# Designing a minibinder against RuvC

How does a small protein hold a surface where greasy side chains lie among charges and exposed backbone? Covering the hydrocarbon is favorable, but each polar group taken from water needs a new partner. This is the problem posed by a site on RuvC, the crossover junction endodeoxyribonuclease of Orientia tsutsugamushi.

The target sequence: MIILGIDPSLVSTGWGVISISDSMVNYIDSGVIKTVSKDSLVLKLGNISLMIEKLITRFNPFHVAMEEVFINKNYSSSVTLIQARGAIMSVIGRYNIDFSEYAPNKIKKAIVGAGKAEKHQVQQMVKLLMHIKKAISKDESDALATAYTASVNQQIKII

The starting binder, of 63 residues: DPDFPDEVERLLDSNGGRRVDVDAFFAVLDAHLDTLPWVSGEIRQPVKRQFYLRNRSRLRRSQ

Computed backbone of the complex, before any changes:
Amino acid sequence: MIILGIDPSLVSTGWGVISISDSMVNYIDSGVIKTVSKDSLVLKLGNISLMIEKLITRFNPFHVAMEEVFINKNYSSSVTLIQARGAIMSVIGRYNIDFSEYAPNKIKKAIVGAGKAEKHQVQQMVKLLMHIKKAISKDESDALATAYTASVNQQIKII
Amino acid sequence: DPDFPDEVERLLDSNGGRRVDVDAFFAVLDAHLDTLPWVSGEIRQPVKRQFYLRNRSRLRRSQ
């Protein structure tokens, strides 16, 4: 069973693909969708949507997991994050794929446990859990952690 | 990567294709995880489970 995890951002959307087989978590692939800084908002969202659709058609995920938005401190960055999420969710909806969202603290708890683990430890733990020996970016590790959270916190429907 | 348990892979690879005793496997893995202060007790079990599941065909139960 294949899960696509997404860490949404207008500038740098992380994605990660894992498979779950008999409780074993396997890394499949990961990456980042970067937008061109001088492109209009409409073009940035269009590019994100196109790239998400390519991931869906390439990997054929049974489930998509996304990090929930955290809204309060920086209004303008919250607006662009919501817009990026909307562009991504519209594609997922067109493909009628099972979808879940997880709060940042739930993702952190699932991957590094309760306590005061530092942010960079999410990347270290993702690599350890999934046997990833190559370098991955923070955006990639956050997306993979989101996919992992879905694998352990949500009963996956009929496969 | 100093966080990745190379000792576990060396144990598995050094046994000439014979299955490794599961208790010896976990002893080596636990010794490595003890050197990682950011691996807490509650996340330790998921890590050990993934290492077991990934390598279970190369492991044998002790008598």

Every structure and every change in binding here comes from prediction, not measurement. Each design makes substitutions in the parent, the best binder so far.

1. If the Glu42Phe and Arg49Met variant were made, would it lose grip on the target? Yes, its predicted grip loosens. Glu42 lies against target Gly113 and hydrogen-bonds to the Ala114 backbone, whereas phenylalanine only grazes the surface. Methionine drops Arg49's hydrogen bond to target Ser23, and binder Arg56 loses its salt bridge to target Asp22. Polar contacts seem to be surrendered for little return, though either substitution could be responsible.

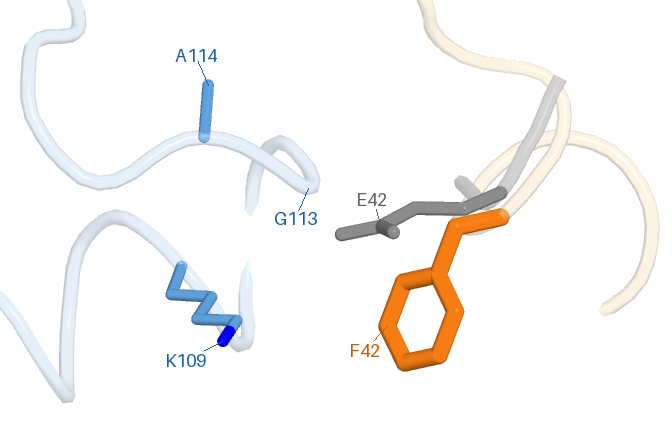
Glu42Phe beside target Lys109, Gly113 and Ala114, with the old side chain gray, the new one orange and target residues blue. Dashes in these pictures mark polar contacts in a single prediction; the text counts only contacts that most of the models share.

2. Would Leu29Val with Arg49Glu be a gain or a loss for binding? Neither one, by prediction. Position 29 makes no lasting target contact either way. Glu49 gives up the bond to target Ser23, and binder Glu42 and Arg56 also lose contacts. New ones may compensate: binder Asp3 pairs with target Lys127, and binder Trp38 meets target Val112. The parent stays.

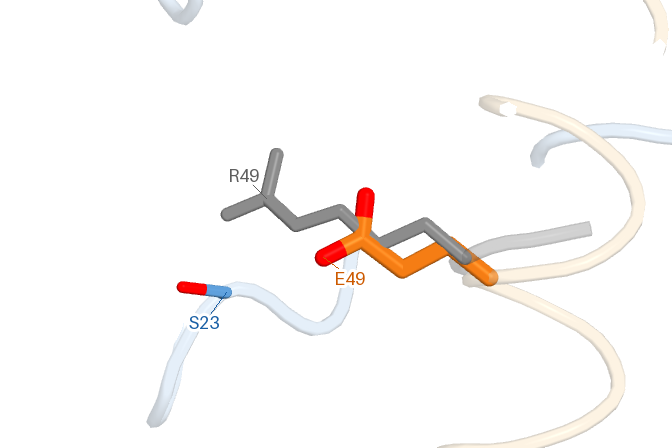
Arg49Glu beside target Ser23.

3. After Leu53Val, does the binder bind more or less avidly? Less avidly, the prediction suggests. Leucine, on the binder's third helix, covers target Ser23 and Met24, while the shorter valine reaches only Met24. Lost reach may explain the result, although binder Asp3 and Glu42 also lose hydrogen bonds.

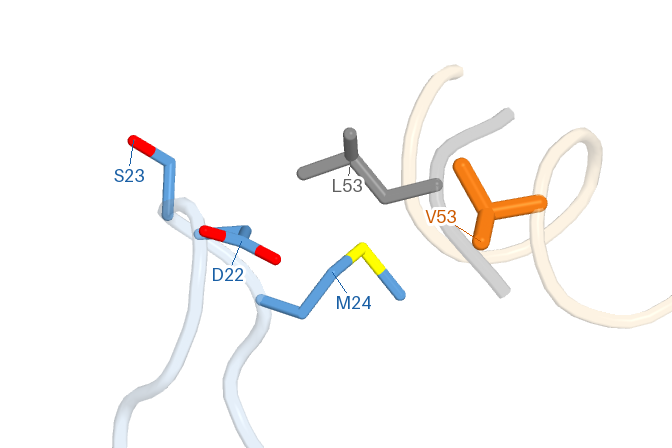
Leu53Val beside target Asp22, Ser23 and Met24.

4. Plainly, does Leu33Val help or harm binding? It harms predicted binding. Leu33, in the second helix, only brushes target Leu128, and valine makes no lasting contact. Binder Trp38 also comes away from target Met125, so the leucine may support the interface indirectly.

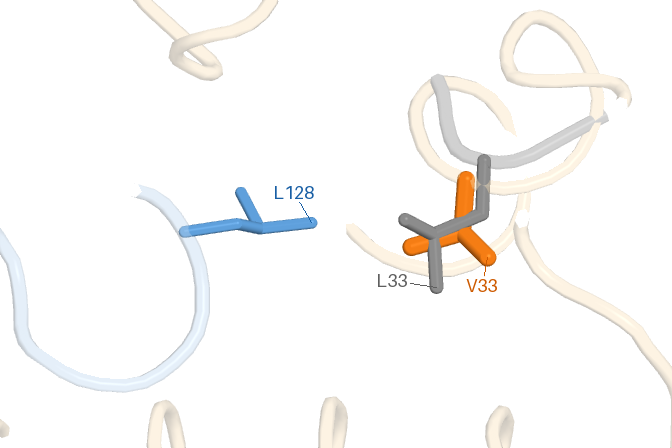
Leu33Val near target Leu128.

5. Would a binder carrying Phe51Ala and Arg54Met lose its grip? Yes, its computed grip loosens greatly. In the parent, these third-helix residues rest against target Leu128 and His131, respectively. The variant cannot be placed reliably on the target, so its contacts are unknown. Removing an aromatic ring and a hydrogen-bond donor together is plausibly costly, but their shares cannot be separated.

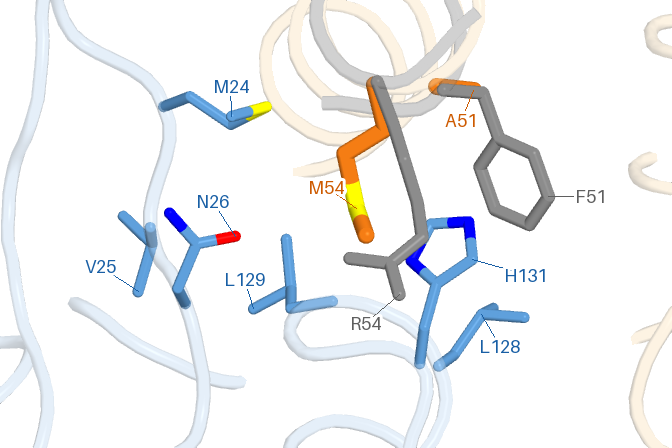
Arg54Met and Phe51Ala laid onto the parent's pose, near target Met24, Asn26, Leu128 and His131.

6. Is Phe51Leu with Leu53Val a gain or a loss? A large predicted loss. The parent's residues cover target Leu128, Ser23 and Met24, while the variant has no dependable bound arrangement. Since Leu53Val alone costs less, leucine is probably a poor stand-in for the broad ring of Phe51, at least in this pairing.

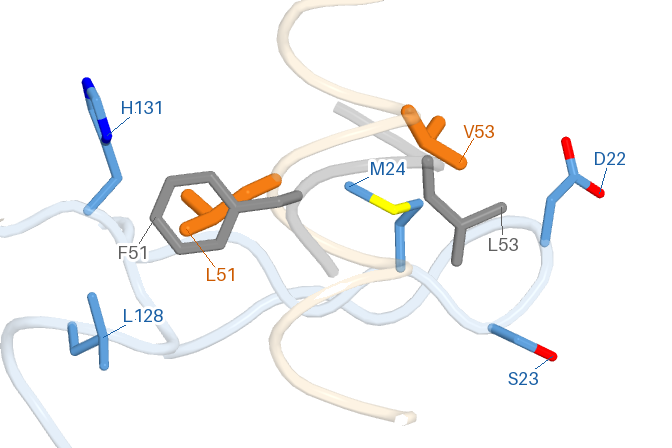
Leu53Val and Phe51Leu near target Ser23, Met24, Leu128 and His131.

7. After Glu9Tyr and Glu42Leu, is binding more or less avid? Much less avid, as modelled. In the parent, Glu9 on the first helix forms a salt bridge with target Lys133, and Glu42 bonds to the target's Ala114 backbone. Both replacements remove a negative charge, which may matter near the target's lysines, but the variant's placement is too uncertain to tell.

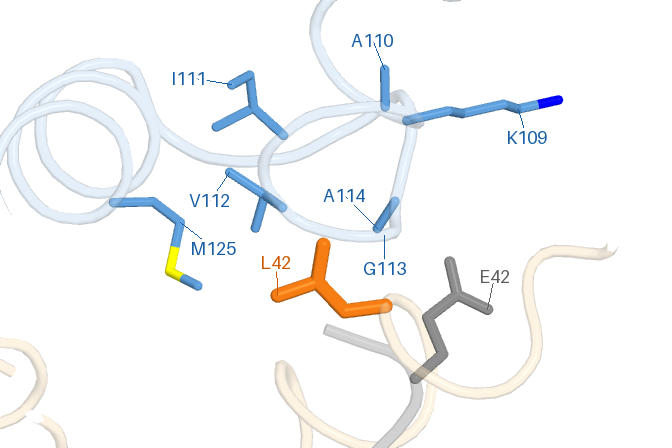
Glu42Leu near target Lys109, Val112, Gly113 and Ala114.

8. Do Phe4Trp and Ile43Leu help or harm? They help predicted binding, and this design becomes the parent. In the binder's opening loop, tryptophan keeps phenylalanine's contacts with target His131 and Lys133 and adds Leu128. On the third helix, Leu43 retains target Val112 and Met125 and adds Ile111. Both appear to cover more nonpolar surface, so neither earns sole credit.

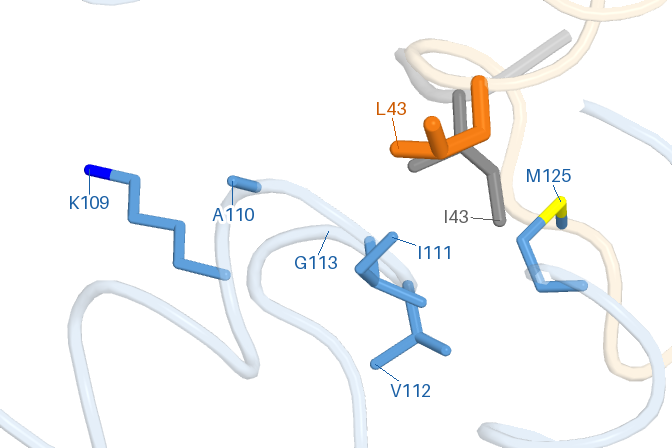
Ile43Leu near target Ile111, Val112 and Met125.

9. With Leu43Asn and Arg54His, would the binder lose grip? No, its expected grip stays about the same, and the parent is kept. Asparagine exchanges contact with target Ile111 for a hydrogen bond to the Val112 backbone. Histidine loses arginine's hydrogen bonds to target Asn26 and His131, but lies against both and Met24, still bonding to the Val25 backbone. A level result could conceal opposing effects.

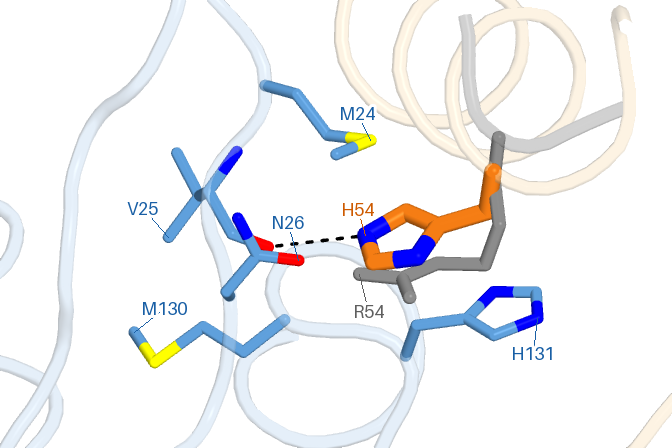
Arg54His among target Met24, Val25, Asn26 and His131.

10. Would Leu43Met with Leu53Lys be a gain or a loss? Neither, as computed, so neither is carried forward. Methionine keeps leucine's partners and adds target Gly113 and Leu129. Lysine still covers target Ser23 and Met24, while its charged tip pairs with Asp22. The added contacts bring no evident benefit, perhaps because ordering flexible side chains has a price.

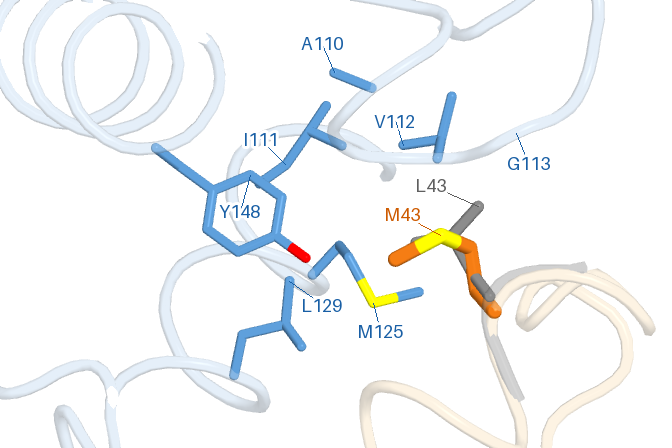
Leu43Met near target Ile111, Val112, Gly113, Met125 and Leu129.

11. After Gln50Ser, does the binder hold more or less avidly? Far less avidly, by prediction. From the third helix, Gln50 hydrogen-bonds to the target backbone at Ser23 and Val25 and leans on Val25 and Leu129. Serine bonds to the Leu129 backbone instead. It is still polar, but apparently too short to replace the amide that reaches the target's strand.

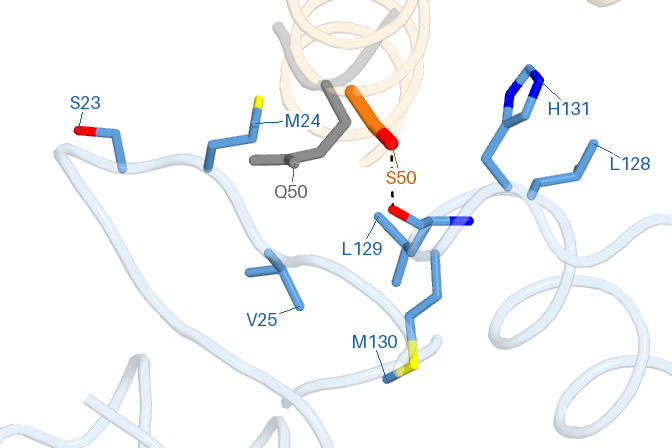
Gln50Ser near target Ser23, Val25 and Leu129.

12. Put simply, does Arg54His alone help or harm? It helps computed binding and joins the parent. The ring again trades arginine's hydrogen bonds to target Asn26 and His131 for a seat against Met24, Asn26 and His131, keeping the Val25 backbone bond. A compact ring seems to suit this spot. By comparison, Leu43Asn probably cancels the benefit in design 9.

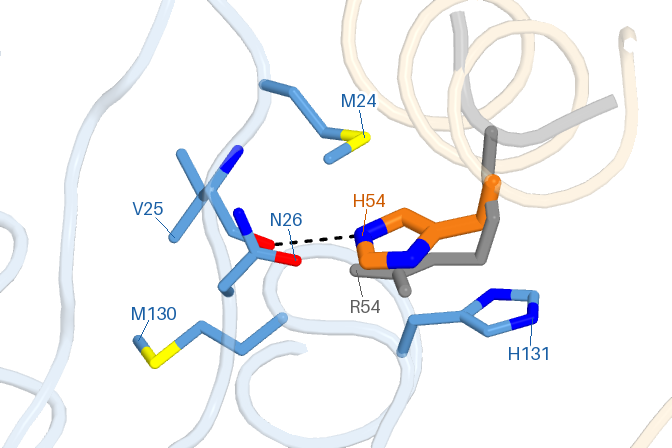
Arg54His beside target Met24, Val25, Asn26 and His131.

13. If Leu43Val and His54Glu were made, would the grip weaken? Yes, the modelled grip weakens sharply. Valine loses leucine's reach to target Ile111 and Leu129. Glutamate loses histidine's contact with target Asn26 and its bond to the Val25 backbone. Binder Gln50 also loses its bond to target Ser23, suggesting that the pair unsettles neighboring contacts.

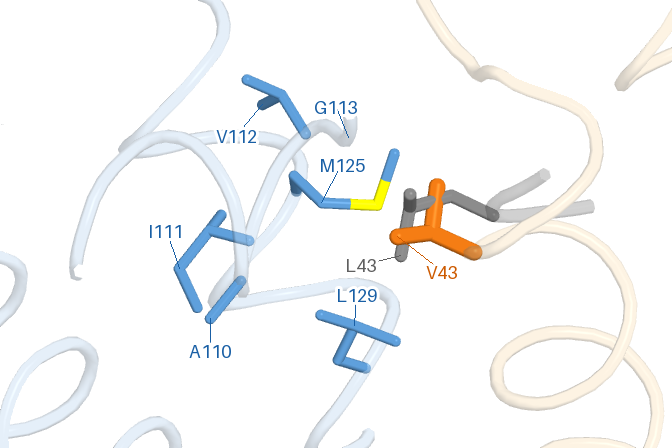
Leu43Val near target Ile111, Val112, Met125 and Leu129.

14. Is Leu43Gln with Pro46Ala a gain or a loss? A predicted gain, and both enter the parent. Glutamine leaves target Met125 and Leu129 but stays against Ile111 and Val112, and hydrogen-bonds to the backbone of Ala110 and Ile111. Position 46 only skims the target before and after, though replacing proline may relax the third helix. Binder Pro5, Leu36 and Trp38 gain contacts as Glu42 loses its own. Either substitution could supply the benefit.

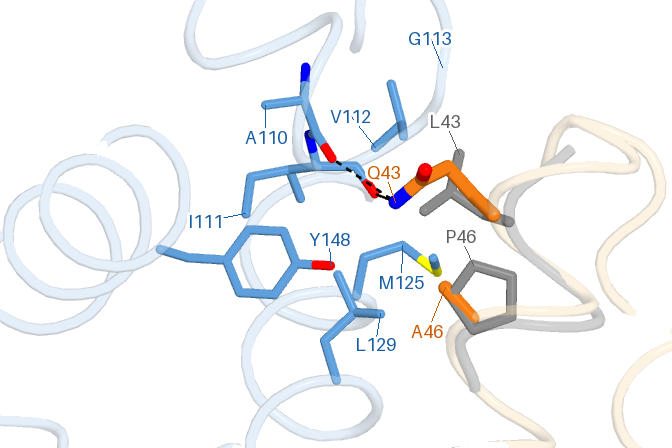
Leu43Gln and Pro46Ala near target Ala110, Ile111, Val112, Leu129 and Tyr148.

15. After Pro2Ser and Ala24Glu, is binding more or less avid? Apparently neither; predicted binding looks unchanged, and the parent stays. Neither original residue holds the target. Serine just grazes target Gln124, and Glu24, on the binder's second helix, finds no steady target partner. Binder Asp1 loses its salt bridge to target Lys127 without evident cost.

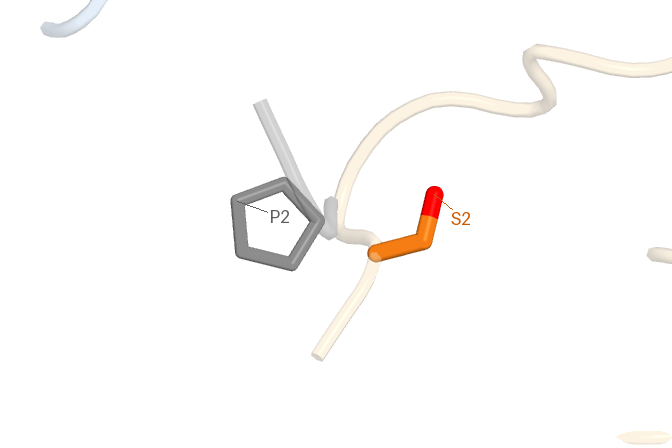
Pro2Ser, with no target residue close enough to draw.

16. Do Asp1Asn and Phe51Ser help or harm? They harm expected binding. Neutral asparagine cannot keep the salt bridge to target Lys127, and serine abandons the ring's contacts with target Leu128 and His131. Because that salt bridge disappears harmlessly in design 15, losing Phe51 is the likelier cause.

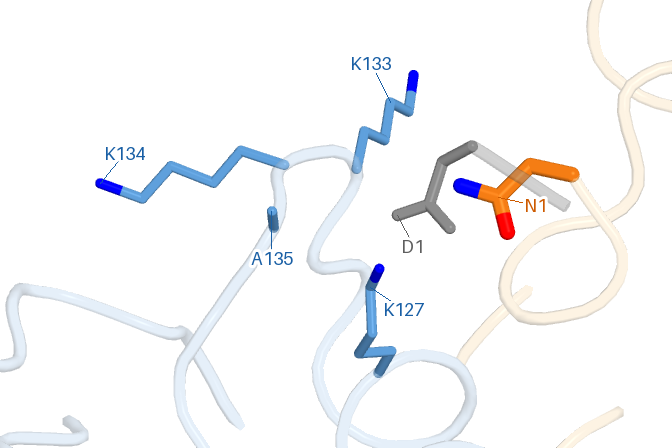
Asp1Asn near target Lys127, Lys133, Lys134 and Ala135.

17. Would the Phe26Leu variant lose grip? No, its computed grip is about the same, and the parent is retained. Neither side chain at this second-helix position makes lasting contact with the target, and leucine presumably preserves enough hydrophobic bulk for the fold.

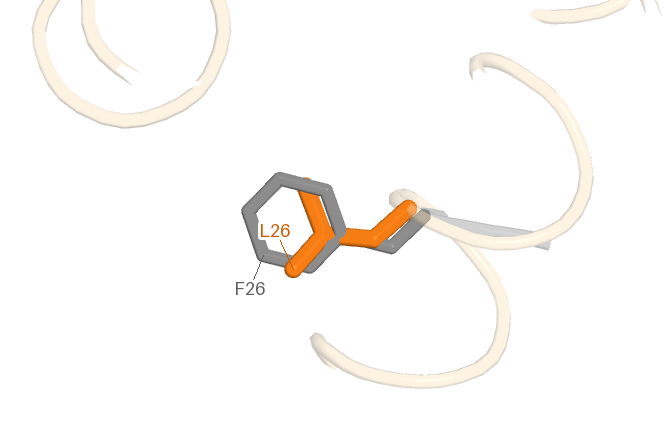
Phe26Leu, with no target residue near enough to show.

18. Would Asp1Ser with Gln45Asp be a gain or a loss? Neither one in the prediction, so the parent stands. Serine gives up the salt bridge to target Lys127, again suggesting that it is dispensable. Position 45, on the third helix, has no steady target partner in either form. Binder Ser40 also loses its backbone hydrogen bond to target Val112, with no apparent penalty.

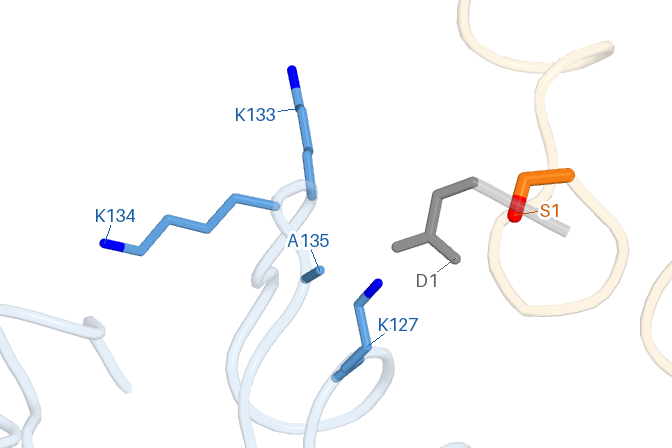
Asp1Ser near target Lys127, Lys133, Lys134 and Ala135.

The best binder overall is design 14, carrying Phe4Trp, Ile43Gln, Pro46Ala and Arg54His relative to the start. It is predicted to bind far better than the starting design, and its interface is modelled with confidence.

Its sequence: DPDWPDEVERLLDSNGGRRVDVDAFFAVLDAHLDTLPWVSGEQRQAVKRQFYLHNRSRLRRSQ

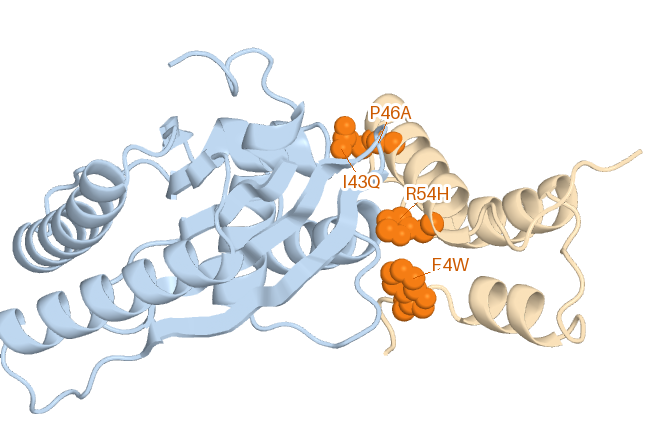
The final complex, with the target pale blue, the binder pale orange and side chains that differ from the start as orange spheres.

What, then, does this target want? The predictions favor a helix that covers nonpolar surface while offering hydrogen bonds to backbone on either side. In the middle, binder Val47 and Phe51 together cover target Met125, Leu128, Leu129 and His131. On one side, the long amide of binder Gln50 and the ring of His54 bond to the target's Val25 backbone, while binder position 53 needs the reach of leucine or perhaps lysine. On the other, binder Gln43, accompanied by Ala46, reaches the backbone of target Ala110 and Ile111.

Around that helix, the favored design places large aromatic side chains at binder positions 4 and 38, and pairs Glu9 with target Lys133, although their individual contributions are untested. The predictions tolerate losing the charge at binder position 1, but disfavor shortening Gln50 to serine, or Leu53 or even the peripheral Leu33 to valine. They also disfavor combining Val43 with Glu54, and every tested pairing that removes the Phe51 ring or makes Glu42 hydrophobic.